# Reading a Minibinder's Interface on a PAS Domain

The target is a PAS domain-containing protein from Micromonosporaceae, and the site on it poses a mixed chemical problem: a greasy centre with charge around its rim. A binder has to cover the greasy surface without leaving those charges unanswered.

Target: MTHIELSLSPLEPIAVDPLHSWSVPVSSAEESCLVIDASGVIVAASTAWIRLLSVERPSELAGHHVRDVLCLIDFTAAGNELGEAEREQIPPLLALTSKRPARGLLRVRGAQGAPSRTLDAVSTPLWQSGQVVGSLSFFAAV

The centre is formed by the target's Trp22, Pro25, Val122 and Phe138. Glu30 and Glu31 lie on one side of it, Arg103 and Asp120 on another.

The starting design is an 85-residue minibinder.

Starting design: NREEKEKEIDEILAAAASLPPDDEAFHRLIKEFREDIISRMESEDEDSEDIITKVLSELLRLLREILERLWRRPPFPPFNPPPRQ

Here is the predicted structure of the unmutated complex.
Amino acid sequence: MTHIELSLSPLEPIAVDPLHSWSVPVSSAEESCLVIDASGVIVAASTAWIRLLSVERPSELAGHHVRDVLCLIDFTAAGNELGEAEREQIPPLLALTSKRPARGLLRVRGAQGAPSRTLDAVSTPLWQSGQVVGSLSFFAAV
Amino acid sequence: NREEKEKEIDEILAAAASLPPDDEAFHRLIKEFREDIISRMESEDEDSEDIITKVLSELLRLLREILERLWRRPPFPPFNPPPRQ
């Protein structure tokens, strides 16, 4: 425990803001990762995430709700847009409401002419003072 | 400058330590990460930003691996999900 105070003992809250804290490593990460706040608004995304999702205007990504950035479609051949209720069930958002890690597949429409993609997302809630304040997610192409 | 970077590291590791699941293997990895960061910073005079960036990227990768191990991928995508669950 004492070494963990120097090294990692239950790091006492230093008024830590996990959204800010995770934004730093996410910005330089090799992993396709995303941080959203409790409202589902994007706080930070890695370059790999931006490339994976083919985001057109990455400099304007922060401040937008993740469901508005992802063109979510269902898994039918027609690829119909997900309804509002289904969009709330994607892992980054499900982790917020369930307050537990969440994992699932989601499908996004590609840009003009590009094929749709199936993504595997795993997400975990971010806590501050006993409350979920956001989530951290990792995405991968299937 | 060094104090600022150590504070940043500690804030990130505190955020990591508060993540579920409560897993001894995960906490051990966090402890090893801090020891590794401190050791690298002590062995060099400058360039600690590169060291911190690389080690934090490794932490993100290992966190992903732990999450994927504990929260298995669904065996296949939903065929035609209902409008509501």

Its helix 1 sets Ile12, Ala15 and Ala16 against the target's Trp22 and Pro25. Its helix 3 lays Leu60, Leu63 and Leu67 over the greasy centre, while Arg64 pairs with the target's Glu31. In the loop that follows, Trp71 meets Pro101 and Arg73 pairs with Asp120.

Every structure and every outcome here is computed: a structure prediction model judged the changes in binding, and no laboratory experiment did. Each step is compared with the best design so far.

## Step 1: Ser18Phe/Leu60His/Leu63Val/Trp71Glu

Under the Ser18Phe/Leu60His/Leu63Val/Trp71Glu variant, interaction with the target is predicted to be disfavoured, so the starting design stays in place. Before the change, helix 3's Leu60 covers the target's Trp22, Pro25 and Phe138, and Leu63 covers Trp22 and Phe138. Trp71, in the loop, rests on Pro101, and Ser18 makes only slight contact. The model places the variant too uncertainly for new contacts to be read. Losing greasy surface at several positions may contribute, but the four mutations cannot be separated.

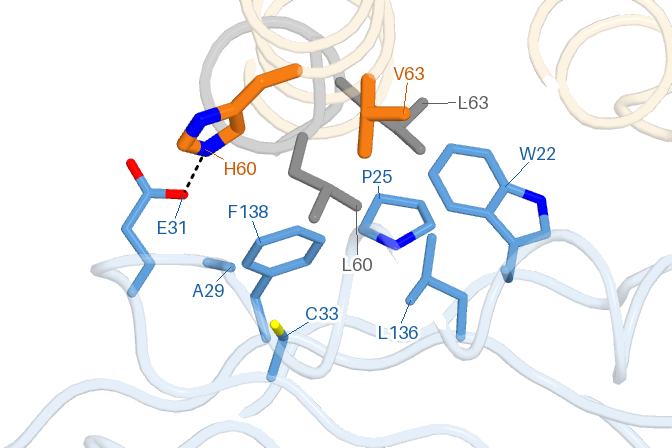
Leu60His and Leu63Val near the target's Trp22, Pro25, Glu31 and Phe138, with the old side chains grey, the new ones orange and the target's residues blue. Here and below, any dashes link polar atoms that lie close in one sampled model; only those that persist from model to model count as bonds in the text.

## Step 2: Glu11Asp/Ala15Lys/Pro20Tyr/Pro77Arg

Here Glu11Asp/Ala15Lys/Pro20Tyr/Pro77Arg is examined. Binding to the target is predicted to be about unaffected by it, and the starting design is kept. On helix 1, Lys15 gives up Ala15's contact with the target's Trp22, and Asp11 finds no lasting partner. In the loops, Arg77 loses Pro77's packing against Phe75 and Leu105, while Tyr20 gains a hydrogen bond to Thr124. That new bond may offset some of the lost packing, though the combination hides each mutation's share.

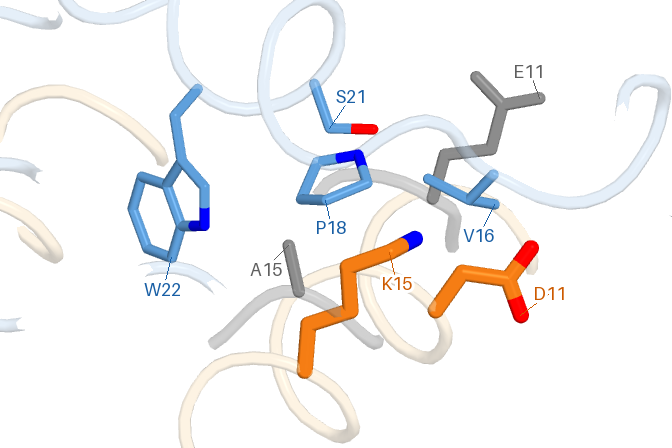
Ala15Lys and Glu11Asp near the target's Val16, Pro18, Ser21 and Trp22.

## Step 3: Leu13Phe/Leu19Phe/Leu60Gln/Phe76Leu

The Leu13Phe/Leu19Phe/Leu60Gln/Phe76Leu variant's affinity for the target is estimated to be lower than that of the best design so far, which remains the starting one. Leu13 has no lasting contact to lose, and Leu19 and Phe76 have only slight ones. Leu60 is the busy position, lying on the target's Trp22, Pro25 and Phe138. Glutamine is polar and suits that greasy patch poorly, which may matter here. Again the model gives no trustworthy placement, so neither the new contacts nor the separate effects can be read.

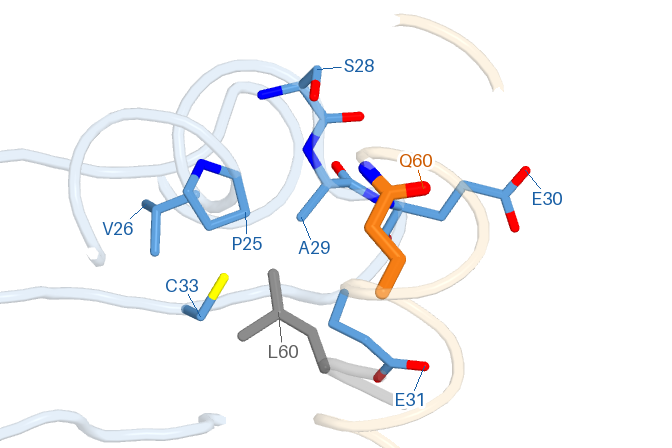
Leu60Gln, with the variant laid onto the earlier design's pose, near the target's Pro25, Val26, Glu30 and Glu31.

## Step 4: Lys31Tyr

Binding-wise, the Lys31Tyr variant is predicted to be about unchanged, and the starting design is carried on. Residue 31 lies on the binder's helix 2 and has no lasting contact with the target as either lysine or tyrosine, which probably explains the small effect. Contacts do move elsewhere: Ser18 gains packing on the target's Pro18 and hydrogen bonds to Trp22 and Trp127, while Ile12 leaves Pro25 and Ala16 leaves Trp22.

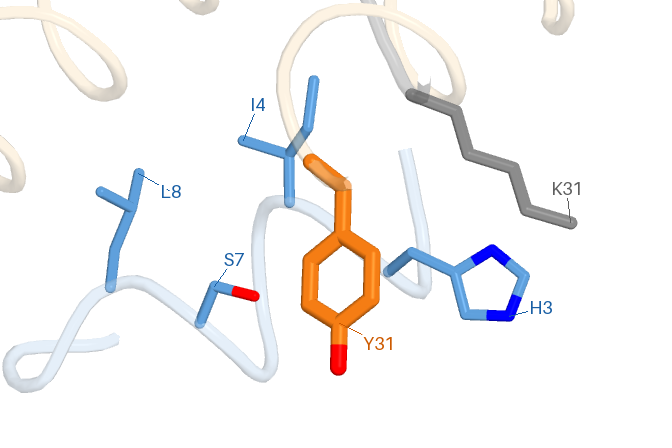
Lys31Tyr near the target's His3, Ile4, Ser7 and Leu8.

## Step 5: Glu11Tyr

Against the target, Glu11Tyr makes for a binder predicted to be about as good as before, so the starting design still stands. Glu11, on helix 1, only grazes the target's Val16 and Ser21, and Tyr11 holds no lasting contact at all. A position with so little to lose would be expected to tolerate the swap. In the new model Leu60 gains Leu136, but Arg64 loses its salt bridge with Glu31, and Ile12 and Ala16 lose their packing on Pro25 and Trp22.

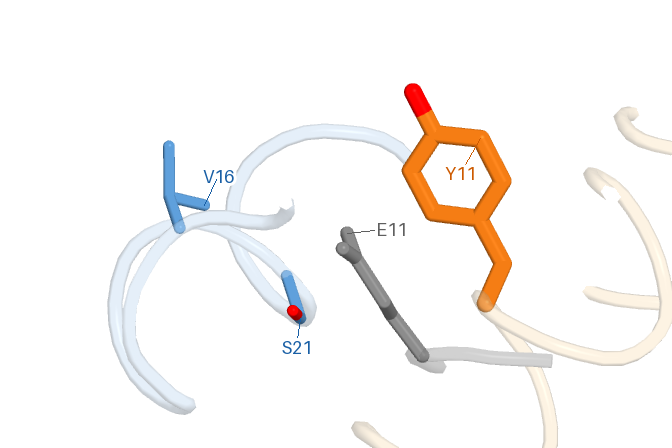
Glu11Tyr near the target's Val16 and Ser21.

## Step 6: Trp71Leu

Under the Trp71Leu variant, interaction with the target is predicted to be favoured, and this design becomes the best so far. Trp71 sits in the loop after helix 3, packing on the target's Pro101 while its backbone hydrogen-bonds to Arg103. Leu71 keeps both features and also packs on Ala102 and Arg103. The smaller, still greasy side chain may simply fit this spot better. Nearby, the binder's Pro74 gains contact with Leu105.

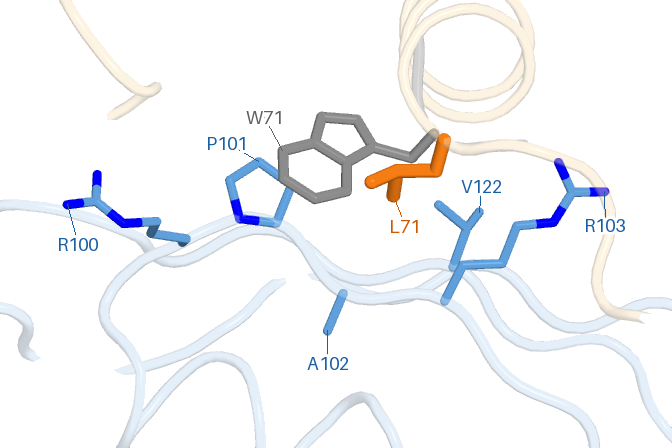
Trp71Leu near the target's Pro101, Ala102, Arg103 and Val122.

## Step 7: Leu56Trp/Pro82Tyr/Pro83Tyr

Here Leu56Trp/Pro82Tyr/Pro83Tyr is examined. Binding to the target is predicted to be enhanced by it, and the variant is carried forward. On helix 3, Leu56 touches only the target's Pro25, whereas Trp56 reaches Trp22 as well. In the tail, Pro82 and Pro83 have no lasting contacts. Tyr82 packs on the target's Phe75, Leu82 and Leu106 and hydrogen-bonds to the backbone of Arg107, while Tyr83 only brushes Glu86. The added aromatic surface may help, but the whole pose shifts, and no single mutation can take the credit.

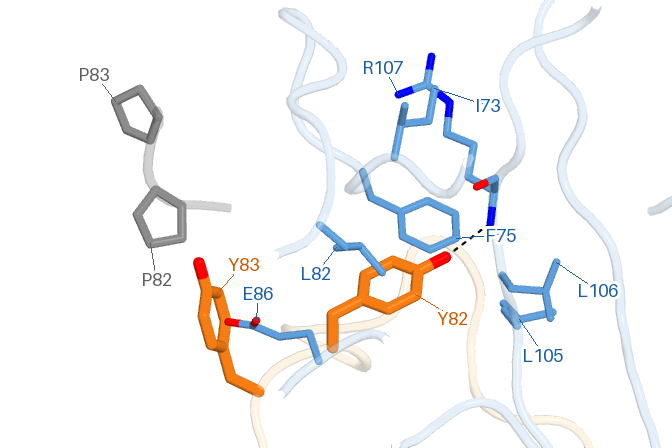
Pro82Tyr and Pro83Tyr, with the old binder laid onto the new pose, near the target's Phe75, Leu82, Glu86 and Arg107.

## Step 8: Phe76Tyr

The Phe76Tyr variant's affinity for the target is estimated to be close to that of the best design so far, which is retained. Phe76, in the binder's loop, packs on the target's Phe75, Leu105 and Thr118. Tyr76 keeps all three contacts and adds a hydrogen bond to Thr118. The aromatic ring is preserved, which fits the small effect; the extra bond brings no clear predicted gain. Pro81 loses its contact with Phe75.

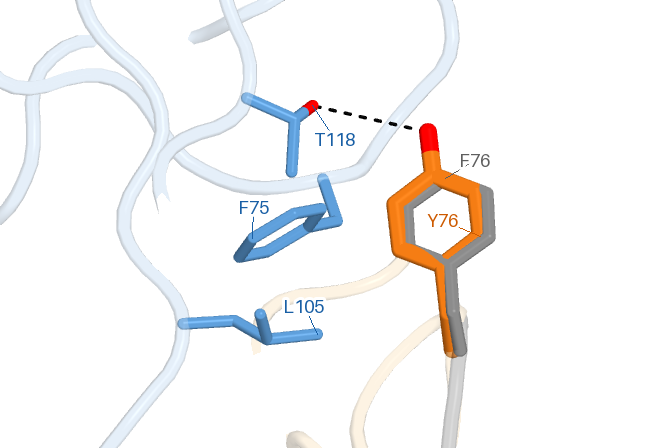
Phe76Tyr near the target's Phe75, Leu105 and Thr118.

## Step 9: Leu67Phe

Binding-wise, the Leu67Phe variant is predicted to be about unchanged, so the step 7 design stays. Leu67, on helix 3, packs on the target's Pro101, Val122, Thr124 and Phe138. Phe67 holds on to Thr124 and Phe138 but lets go of the other two. It remains large and greasy, which may be enough here. The pose also shifts: on helix 1, Ile12 gains packing on Ser21 and Pro25 and Ala16 on Trp22, while Ser18 loses its contacts with Pro18 and Trp22.

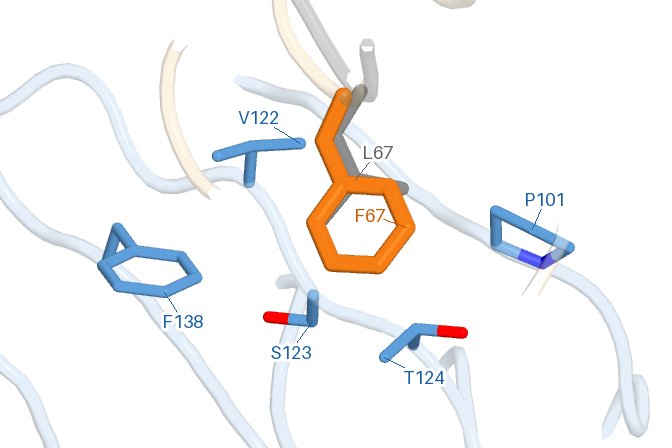
Leu67Phe near the target's Pro101, Val122, Thr124 and Phe138.

## Step 10: Leu67Ser

Against the target, Leu67Ser makes for a worse binder, by prediction, and the step 7 design is kept. The position is the same as in the previous step, but the chemistry is reversed. Ser67 is small and polar: it packs only on the target's Val122 and hydrogen-bonds to Thr124, losing Pro101 and Phe138. One hydrogen bond probably does not repay that lost greasy contact. Because this mutation is tested alone, the predicted loss can be assigned to it.

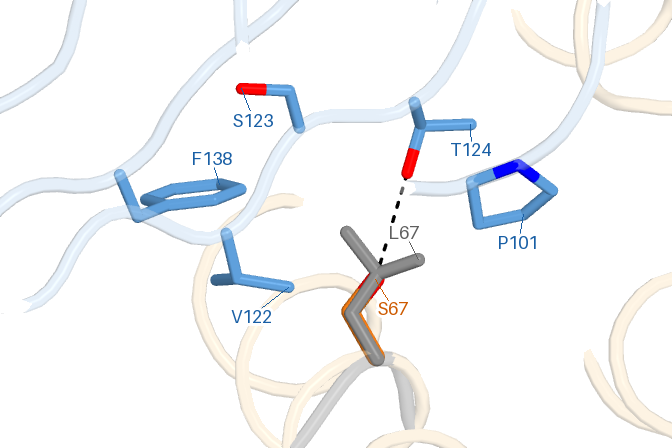
Leu67Ser near the target's Pro101, Val122, Thr124 and Phe138.

## Step 11: Ser18Glu

Under the Ser18Glu variant, interaction with the target is predicted to be about unaffected, and the step 7 design remains the reference. Ser18, near the end of helix 1, packs on the target's Pro18 and hydrogen-bonds to Trp22 and Trp127. Glu18 gives all this up and just grazes Trp127. As the pose shifts, Ile12 gains packing on Ser21, Val24 and Pro25, which may offset the loss, even though Trp56 also leaves Trp22.

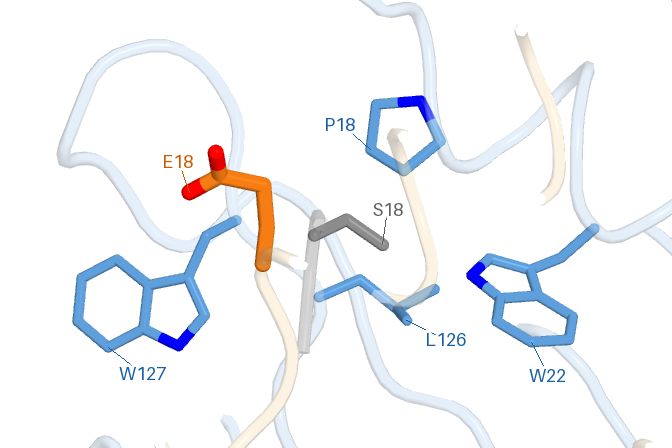
Ser18Glu near the target's Pro18, Trp22, Leu126 and Trp127.

## Step 12: Ala15Leu

Here Ala15Leu is examined. Binding to the target is predicted to be enhanced by it, and the variant becomes the best design so far. Ala15, on helix 1, packs on the target's Trp22 and hydrogen-bonds to it through its backbone. Leu15 loses that bond but keeps the packing, and its larger greasy side chain may cover the tryptophan better. Ala16 now packs on Trp22 too, and Pro20 gains contacts with Pro101 and Thr124, while Ser18 loses its own contacts.

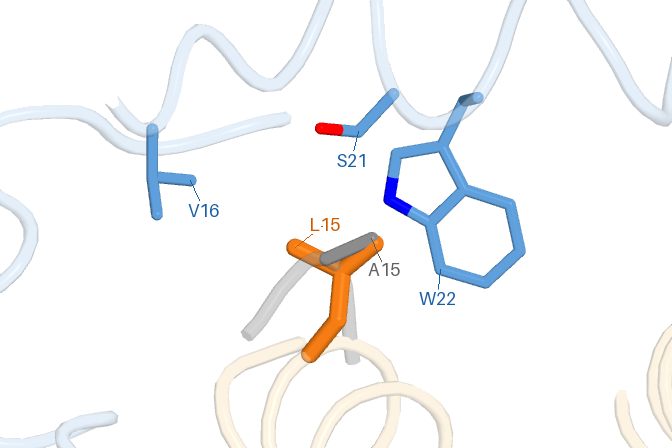
Ala15Leu near the target's Val16, Ser21 and Trp22.

## Step 13: Asp10Val/Ala17Leu/Pro20Phe/Tyr82Leu

The Asp10Val/Ala17Leu/Pro20Phe/Tyr82Leu variant's affinity for the target is estimated to be higher than that of the best design so far, and it takes that place. None of the four new side chains has a lasting contact with the target. Phe20 gives up Pro20's packing on Pro101, Pro125 and Trp127, and Leu82 gives up what Tyr82 held. Instead, the pose shifts: Ile12 packs on Trp22 and Pro25, and Ser57's side chain hydrogen-bonds to the backbone of Glu30. The contacts do not show which mutation brings the gain.

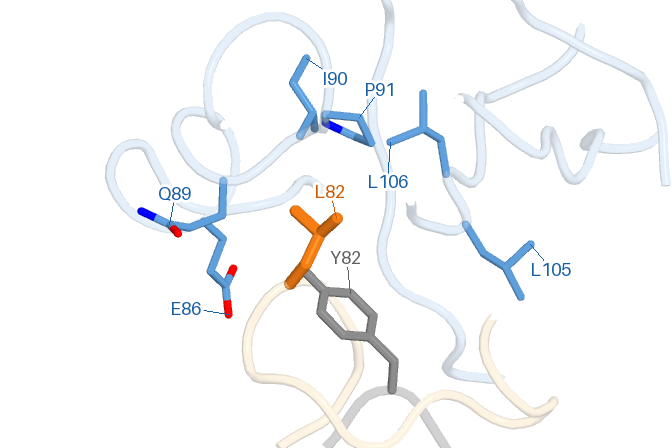
Tyr82Leu, with the old binder laid onto the new pose, near the target's Glu86, Gln89, Leu105 and Leu106.

## Step 14: Ser57Asn

Binding-wise, the Ser57Asn variant is predicted to be about unchanged, and the step 13 design is retained. Ser57, on helix 3, packs on the target's Glu30 and hydrogen-bonds to its backbone. Asn57 does both as well, and a swap between two small polar side chains would be expected to cost little. Leu60 and Arg61 lose their packing on Glu31 as the pose shifts.

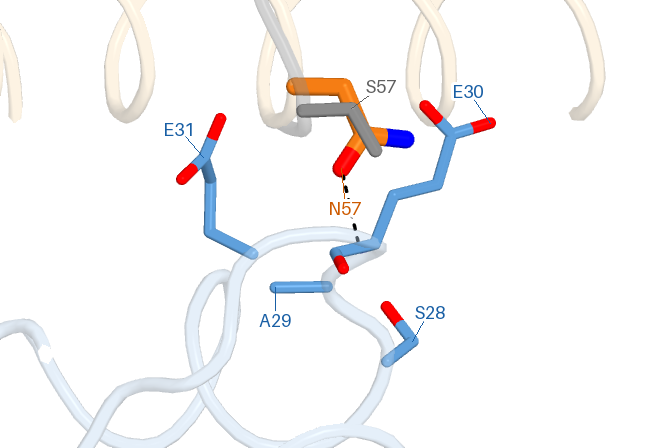
Ser57Asn near the target's Ser28, Ala29, Glu30 and Glu31.

## Step 15: Ala16Leu/Arg61Gln/Leu67Ile/Arg73Leu

Against the target, Ala16Leu/Arg61Gln/Leu67Ile/Arg73Leu makes for a far worse binder, by prediction, and the step 13 design is kept. Gln61 loses Arg61's salt bridge with the target's Glu31. Leu73 loses Arg73's salt bridge with Asp120, though it packs on Pro101, Ala102 and Arg103. Leu16 still covers Trp22, and Ile67 keeps Phe138 but not Pro101, Val122 or Thr124. Losing two charge pairs may explain much of the drop, but the mutations are not tested separately.

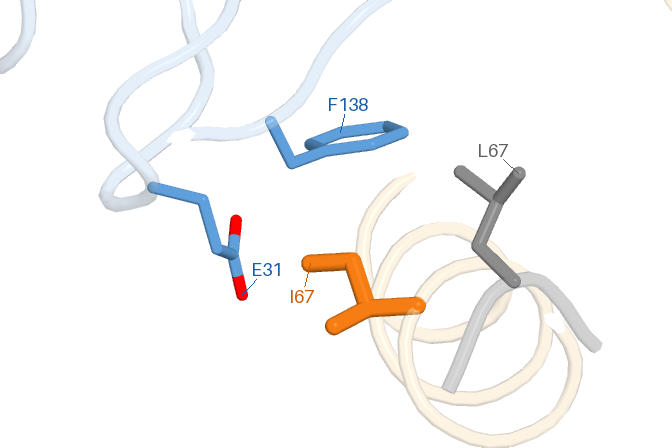
Leu67Ile, with the old binder laid onto the new pose, near the target's Glu31 and Phe138.

## Step 16: Arg84Ser

Under the Arg84Ser variant, interaction with the target is predicted to be about unaffected, and the step 13 design is retained. Arg84, in the binder's tail, has no lasting contact, and Ser84 only grazes the target's Leu94 and Arg103. With so little at stake on either side, a small effect is unsurprising.

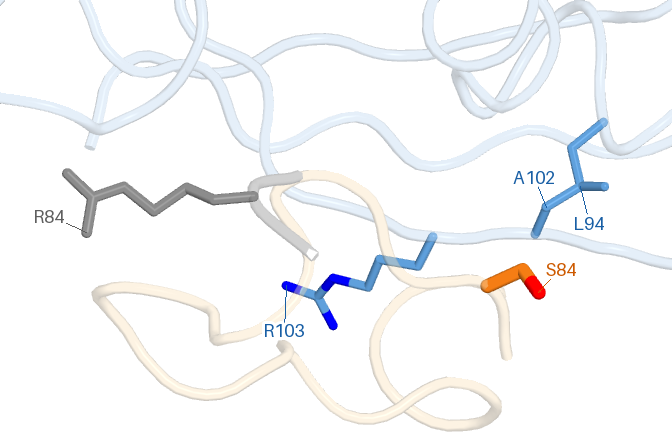
Arg84Ser, with the old binder laid onto the new pose, near the target's Leu94, Ala102 and Arg103.

## The final design and what this target wants

The overall best is the design from step 13, predicted to be far better than the starting one.

Final design: NREEKEKEIVEILALALSLFPDDEAFHRLIKEFREDIISRMESEDEDSEDIITKVWSELLRLLREILERLLRRPPFPPFNPLYRQ

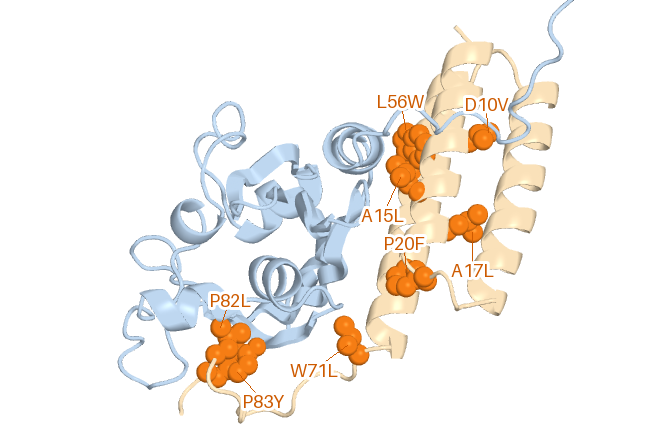
The whole final complex, with the target pale blue, the binder pale orange, and the side chains that differ from the start shown as orange spheres.

The predictions favor a greasy core on helix 3. Leu60, Leu63 and Leu67 cover the target's Trp22, Pro25, Val122 and Phe138. Position 67 has the clearest evidence: phenylalanine is tolerated and serine is costly, while isoleucine was tried only in a losing combination. Polar replacements at 60 also appear only in losing combinations, so caution there is sensible but unproven.

On helix 1, position 15 favors leucine against Trp22. In the loop, position 71 favors leucine over tryptophan beside Pro101, Ala102 and Arg103. Tryptophan at 56 arrives in a winning combination, so its own value remains open.

Around this core, the charges need partners. Arg61 and Arg64 answer Glu31, and Arg73 answers Asp120. Removing the arginines at 61 and 73 coincides with the largest predicted loss, though other mutations came with it. Keeping them is the safer choice.

Positions 11, 31 and 84, which have little or no contact, tolerate the single changes tried, and so does 18, despite its contacts. The main things to avoid are small polar side chains in the greasy centre and, more tentatively, the loss of charge pairs at its rim. An added hydrogen bond, as at 67 or 76, is not predicted to bring a gain by itself.